# Side-chain replacements in a minibinder against an Actinomyces 5' nucleotidase

The target was an NT5C-type 5' nucleotidase from Actinomyces, or possibly one domain of it.

Target sequence: MNPTILTTTFPQSLITPRGSGHAIIDIDLDGVCADYITAMRAICAKKFNIPEDSIPEPDTYNLADAKGWPIRDSKTFLQIHTKAVADHLYRKIPIFPGTKEAFNYLSDGGFHIRIATHRLISSGLHQIVVSDTAAWLEEHHLPYMSLCFVGPKDTLDANLHIEDSPSVASDLVRAHQQTVLMDRTYNRSITGVPRVHSWDELTRAIELHLNEARTASLT

Starting binder sequence: MEEITKEEFEELFNTSDVGMVIILPPSPGDDLSEYLGVDYPVPGASVMKVESPDYDLFKISDGRYLIKR

Predicted structure:
């Protein structure tokens, strides 16, 4: 665990013990809550008739550029992705361990969980994407105050963003918005952004900050 | 604010240049009348708002569909 990340990952408003839950935490879905890579590995293994374990963890965010992945260009990626979405990919994606416990911890602590996702990228599939995403959240019992399908995430002024995407994290940092990266194989070259390796690490860091804030206010 | 059919909502949502979709799940004790800009109570409902350049669309869990032009 990185102690520097623990001390710098949270905006000042998350430290203030208001009791009202007004701090807004924007949480990404794919790569943070929903294991898109595992789902796409299985789809690619079936499509290209190769063993699933022959497809490595991706070294880049764009799977068309990822070493050892069978996707050769962006056109092929979009065809595979669009077909998968039409076949209810977003209803079926595995959840990352610790997600439900983290959401319950944050919700019980009075934080406003706002889910912010780029999932609306294919014209003609809007209803499937929105419906499957909402059903997935309900099936996994994830509490949230709002679900936002949005392009630029810096237009959502949050107290903290939890992300996996290198480009989105860079955009948020340039917009001076507090951001934490969930560690993934495709974002390990990113520096200058606080990083956590699990939901347990994130929620422990939040709890430590809240305890420090309570102790300081008592003095 | 104008009520529209489910079919009208679906056609407009699927063909619009969507800027943002916001879904508010049901919250017991909440009344969405102010959020929706209507003069009647909307208690305990979830709402889906679709923002586009030309209008906003709303789907309410009580079965109503609305448009704000």
């Amino acid at each position: 665990m990185n102690p520097t990340i623990l001390t710098t990952t949270f905006p000042q408003s998350l430290i203030t013990p208001r009791g009202s839950g007004h701090a807004i935490i924007d949480i990404d879905l794919d790569g943070v809550c929903a294991d898109y890579i595992t789902a796409m590995r299985a789809i690619c293994a079936k499509k290209f008739n190769i063993p699933e374990d022959s497809i490595p963890e991706p070294d880049t965010y764009n799977l068309a550029d990822a070493k050892g992945w069978p996707i050769r260009d962006s056109k092929t990626f979009l065809q595979i992705h669009t077909k998968a979405v039409a076949d209810h990919l977003y209803r079926k994606i595995p959840i990352f361990p610790g997600t439900k416990e983290a959401f319950n911890y944050l919700s019980d602590g009075g934080f406003h969980i706002r889910i912010a996702t780029h999932r609306l990228i294919s014209s003609g599939l809007h209803q499937i994407v929105v419906s499957d995403t909402a059903a997935w959240l309900e099936e996994h019992h994830l509490p949230y105050m709002s679900l936002c399908f949005v392009g630029p995430k810096d237009t959502l002024d949050a107290n903290l963003h939890i992300e996996d995407s290198p480009s989105v994290a860079s955009d948020l940092v340039r917009a001076h918005q507090q951001t934490v990266l969930m560690d993934r194989t495709y974002n390990r070259s990113i520096t200058g952004v606080p990083r956590v390796h699990s939901w347990d690490e994130l929620t422990r860091a939040i709890e430590l900050h809240l305890n420090e804030a309570r102790t300081a206010s008592l003095t | 604010m104008e009520e529209i059919t489910k079919e009208e909502f679906e056609e407009l949502f699927n063909t619009s240049d969507v800027g943002m979709v916001i879904i508010l799940p049901p919250s017991p004790g909440d009344d969405l009348s102010e959020y929706l800009g209507v003069d009647y109570p909307v208690p305990g409902a979830s709402v889906m708002k679709v923002e586009s350049p030309d209008y906003d669309l709303f789907k309410i869990s009580d079965g109503r569909y609305l448009i704000k032009r």

All structures and binding effects described here, however plausible, were computed rather than measured.

## 1. Binder positions 10 and 25

According to the prediction, replacing E with R at position 10 and P with V at position 25 made the binder worse at holding the target. E10, in the first helix, had rested against target Q127, and P25, in a loop, against target Y144 and M145. The candidate could not be placed reliably, and neither replacement could be blamed individually. The starting sequence remained the working design.

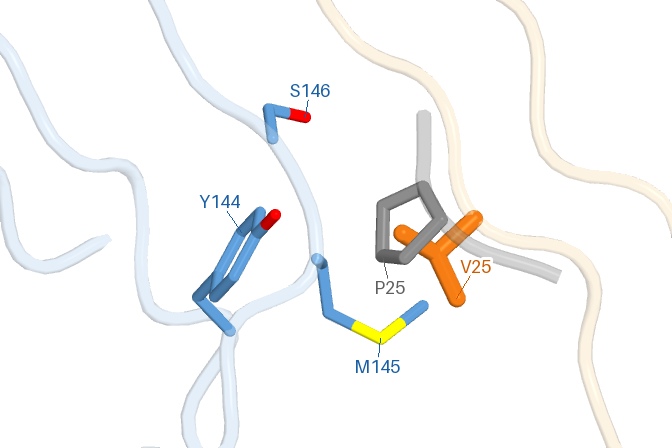
P to V at position 25 near target Y144, M145 and S146, with the old side chain gray, the new one orange and target residues blue. Throughout, dashed lines are the polar contacts of just the one model drawn; the discussion ignores those that don't recur across predictions.

## 2. Binder position 13

For the binder carrying F to Q at position 13, predicted association was disfavored relative to the working design. F13, in the first helix, had lain against target H126, Q127 and V130, with a backbone hydrogen bond to H126. No dependable pose emerged for Q13, whose polar amide was probably a poor substitute for the ring.

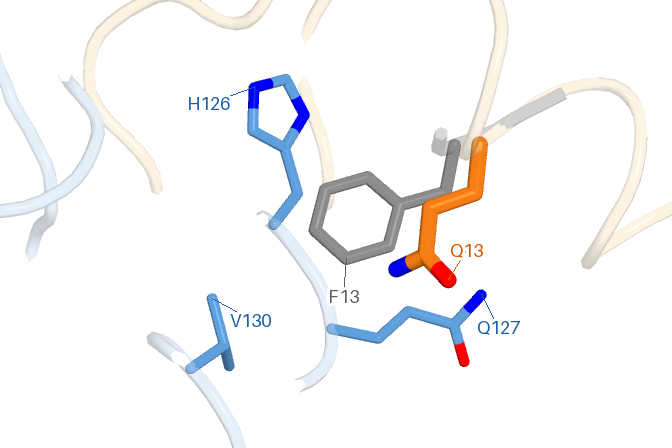
F to Q at position 13, laid onto the earlier design's pose, with target H126, Q127 and V130.

## 3. Binder position 14

With N changed to Y at position 14, the binder was expected to bind less readily. N14, also in the first helix, had only grazed target G124, H126 and Q127. The candidate's placement was uncertain, but a bulky ring may have been hard to accommodate there.

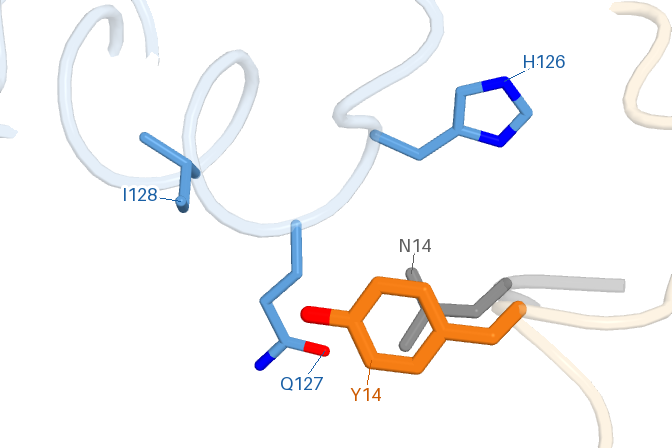
N to Y at position 14, with target H126, Q127 and I128.

## 4. Binder position 23

Our model estimated that I to A at position 23 diminished binding. I23, in the first strand, had paired backbones with target L147 and packed against it. A23 gave no trustworthy pose. Alanine can still form backbone hydrogen bonds, so lost nonpolar bulk or a weaker preference for strands was the likelier cause.

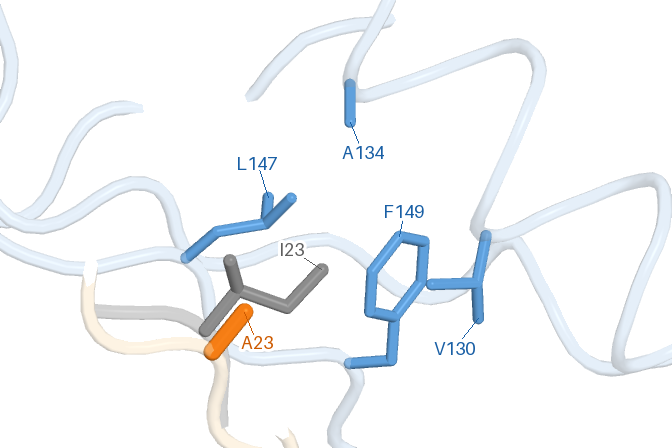
I to A at position 23, with target V130, A134, L147 and F149.

## 5. Binder position 14

N to E at position 14 was predicted to make the binder far better at holding the target. Where N14 had made glancing contact, E14 hydrogen-bonded to the backbone of target G124, L125, H126 and Q127, made a further hydrogen bond to Q127, and packed against this segment. Binder V18 also gained contact with target L120.

The target passes from a loop into a helix here. A helix start exposes backbone NH groups, which plausibly suited the longer reach and negative charge of glutamate. This candidate became the working design.

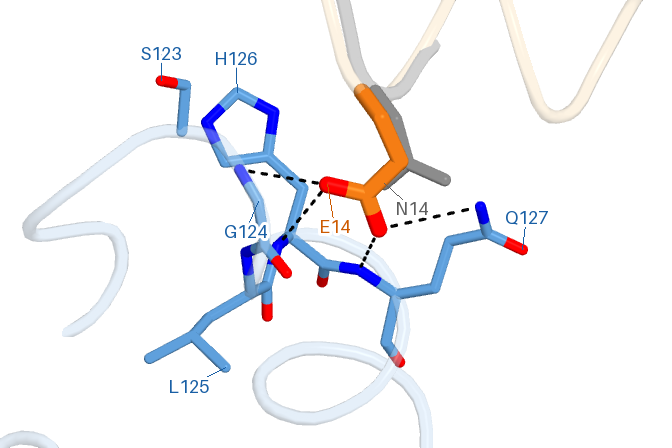
N to E at position 14, with target S123 through Q127.

## 6. Binder position 13

With F changed to M at position 13, computed association was less favorable than for the working design. M13 kept the backbone hydrogen bond and the packing on target H126 and Q127, and also reached V130, while binder V18 lost target L120. The local contacts did not explain the decline, although a flexible chain may have fitted less firmly than a ring.

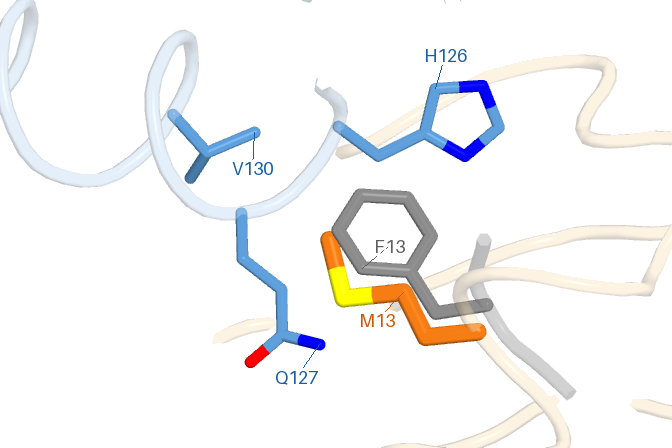
F to M at position 13, with target H126, Q127 and V130.

## 7. Binder position 24

After L was changed to M at position 24, the binder was predicted to bind less readily. L24, in the first strand, had packed against target S146, whereas M24 only brushed M145 and S146. Binder V18 again lost target L120. Methionine apparently loosened the contact without adding a polar interaction.

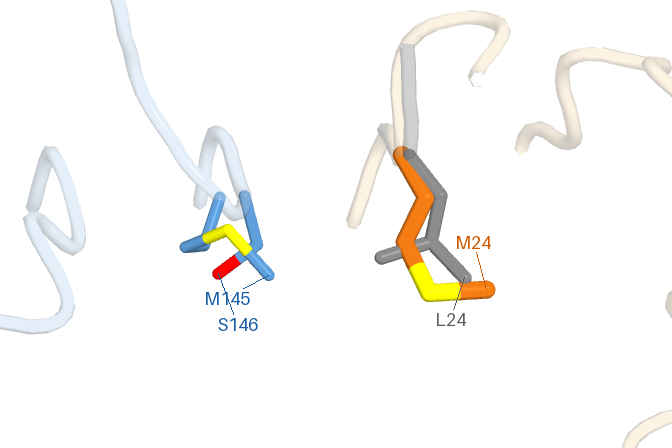
L to M at position 24, with target M145 and S146.

## 8. Binder position 14

Our model estimated that E to V at position 14 greatly diminished binding, and it gave no reliable pose. Valine's side chain cannot accept hydrogen bonds as E14 had along the target's backbone, which supported the idea that this site needed a polar group of sufficient reach. E14 was retained.

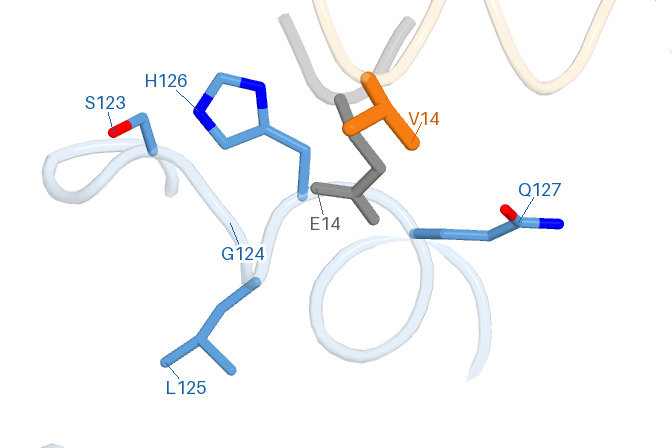
E to V at position 14, with target S123 through Q127.

## 9. Binder position 23

According to the prediction, I to N at position 23 left the binder far worse at holding the target. In the working design, I23 touched target V130 as well as its strand partner L147. N23 could not be placed with confidence. Together with the alanine result, this suggested a need for a sizeable, strand-favoring hydrophobic residue.

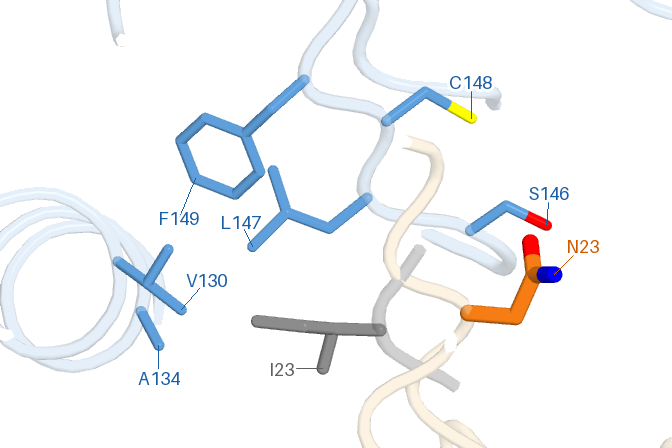
I to N at position 23, with target V130, A134 and S146 through F149.

## 10. Binder position 24

For the binder carrying L to E at position 24, predicted association was about on par with the working design. Leucine's packing on target S146 gave way to marginal contact with M145 and S146. Methionine had made similar contacts yet fared worse, so looser packing alone could not explain both results. L24 stayed.

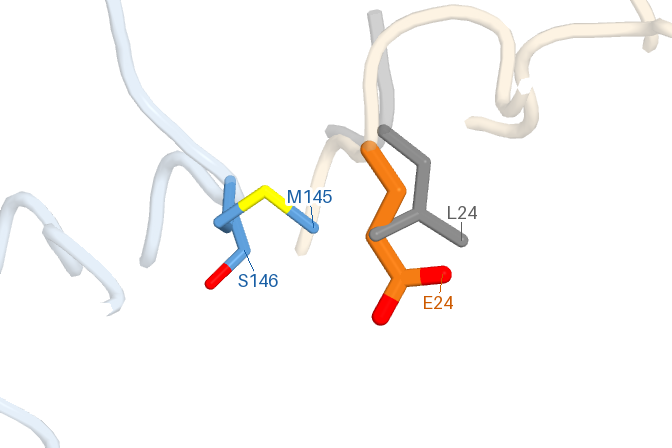
L to E at position 24, with target M145 and S146.

## 11. Binder positions 13 and 24

With F changed to W at position 13 and L to M at position 24, the binder was expected to bind far less readily. F13 had rested on target H126 and Q127, and L24 on S146, but the candidate had no dependable pose. M24 had already been unfavorable alone. The larger ring of W13 may have added crowding, though it was not tested separately.

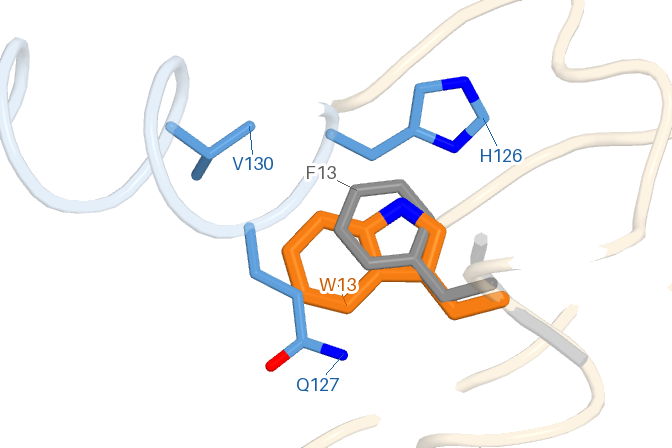
F to W at position 13, with target H126, Q127 and V130.

## 12. Binder positions 10 and 21

Our model estimated that E to Y at position 10, combined with V to L at position 21, sharply diminished binding. E10 had contacted target Q127 through packing and a backbone hydrogen bond. V21, in the first strand, had paired with target F149 and packed against it. Either bulkier residue could have disturbed the fit, and the uncertain pose did not distinguish them.

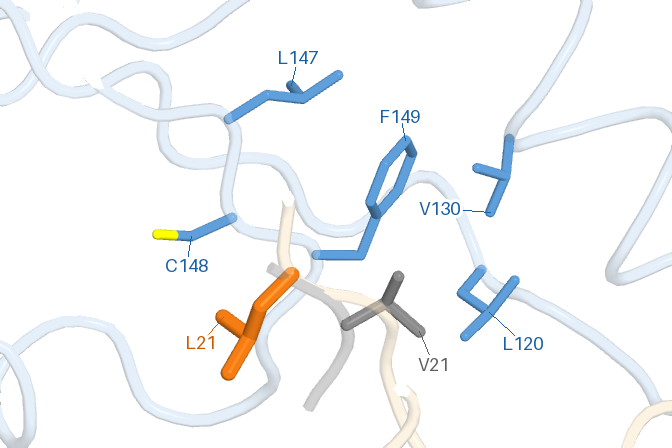
V to L at position 21, laid onto the earlier design's pose, with target L120, V130, L147, C148 and F149.

## 13. Binder position 22

I to Y at position 22 was predicted to make the binder much worse at holding the target. Both side chains packed against target C148 from the first strand, so the contacts left this large loss unexplained. Tyrosine may simply have been too large for the site.

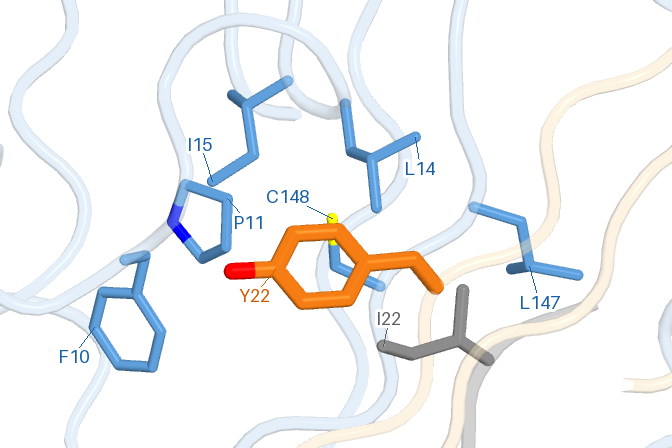
I to Y at position 22, with target F10, P11, L14, I15, L147 and C148.

## 14. Binder positions 25 and 55

For the binder carrying P to K at position 25 and Y to G at position 55, computed association was favored over the working design. K25 kept proline's contact with target Y144, formed a salt bridge with E138 and gained a backbone hydrogen bond with M145. Unlike proline, lysine has a backbone NH, which may have extended the strand pairing.

Position 55, in a loop, had no lasting target contact before or after. Elsewhere, E14 lost its additional hydrogen bond to target Q127, and V18 lost target L120. Although the contacts pointed to K25, the replacements were not separated, and both entered the working design.

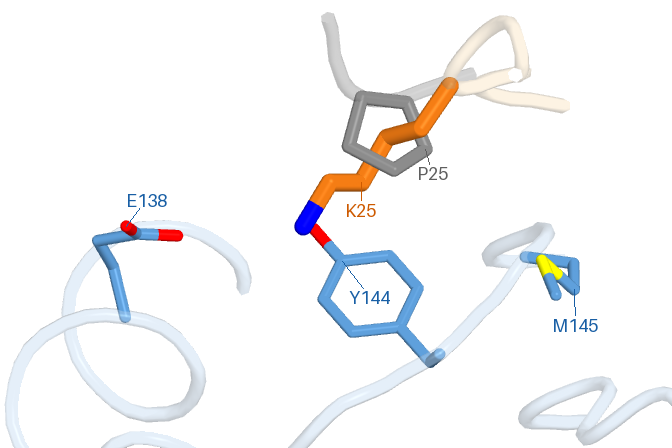
P to K at position 25, with target E138, Y144 and M145.

## 15. Binder position 24

With L changed to E at position 24 in this new background, the binder was predicted to bind far more readily. L24 had by now only skimmed target M145 and S146, whereas E24 hydrogen-bonded to S146. The same replacement had been neutral in candidate 10, so neighboring K25 may have helped position the carboxylate, although G55 also differed. E24 joined the working design.

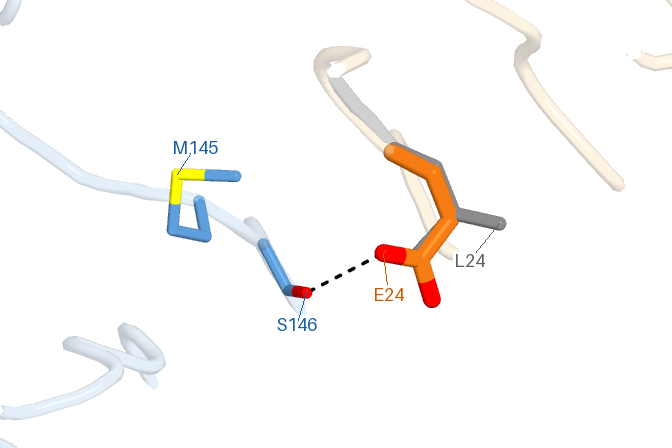
L to E at position 24, with target M145 and S146.

## 16. Binder position 13

Our model estimated that F to Y at position 13 greatly diminished binding. Y13 still touched target H126 and Q127 but lost V130 and the backbone hydrogen bond to H126. Binder E10 also lost its packing on target Q127, and E14 lost its packing on G124 and its hydrogen bond to L125. The added hydroxyl seemed to have displaced the binder helix, and F13 was retained.

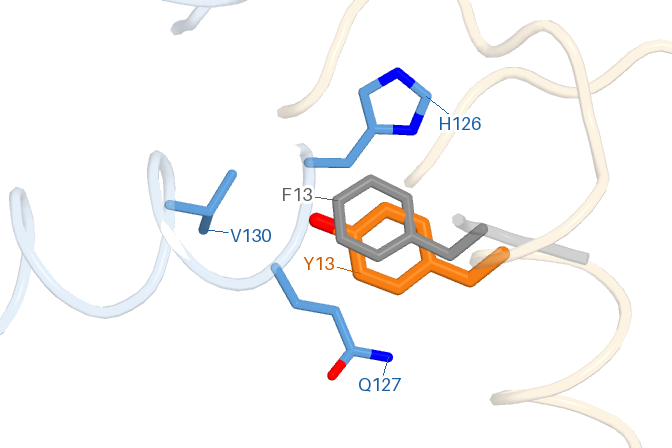
F to Y at position 13, with target H126, Q127 and V130.

## The final design and what the predictions favored

Candidate 15 was the best overall, carrying E14, E24, K25 and G55. Its predicted binding far exceeded that of the starting design, and its interface was modelled with confidence.

Final binder sequence: MEEITKEEFEELFETSDVGMVIIEKPSPGDDLSEYLGVDYPVPGASVMKVESPDGDLFKISDGRYLIKR

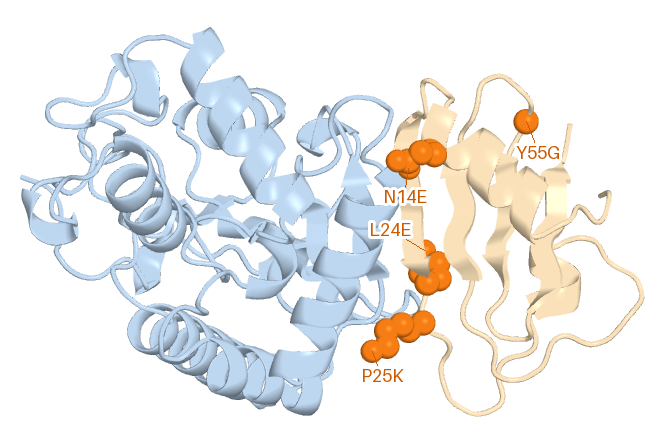
The final complex, with the target pale blue, the binder pale orange and side chains that differ from the start as orange spheres.

The predictions favored a binder that gripped both the start of a target helix and a target strand. At the helix, they favored glutamate at binder position 14, facing the backbone of target G124 through Q127, and phenylalanine at position 13, against H126, Q127 and V130. Binder E10, V18 and M48 added packing there.

Along the strand, binder V21, I23 and K25 paired backbones with target F149, L147 and M145, while M20 packed against V150 and L156, and I22 against C148. Branched hydrophobic residues suited positions 21 to 23. Glutamate at position 24, facing target S146, was favored only once K25 and G55 were present. The K25 salt bridge was absent from the final model, making its backbone bond the more consistent feature.

The predictions argued against Q, M or Y at position 13, Y or V at 14, Y at 22, small or polar residues at 23, and M at 24. R or Y at 10, W at 13, L at 21 and V at 25 appeared only in unfavorable pairs, so their individual effects remained unresolved.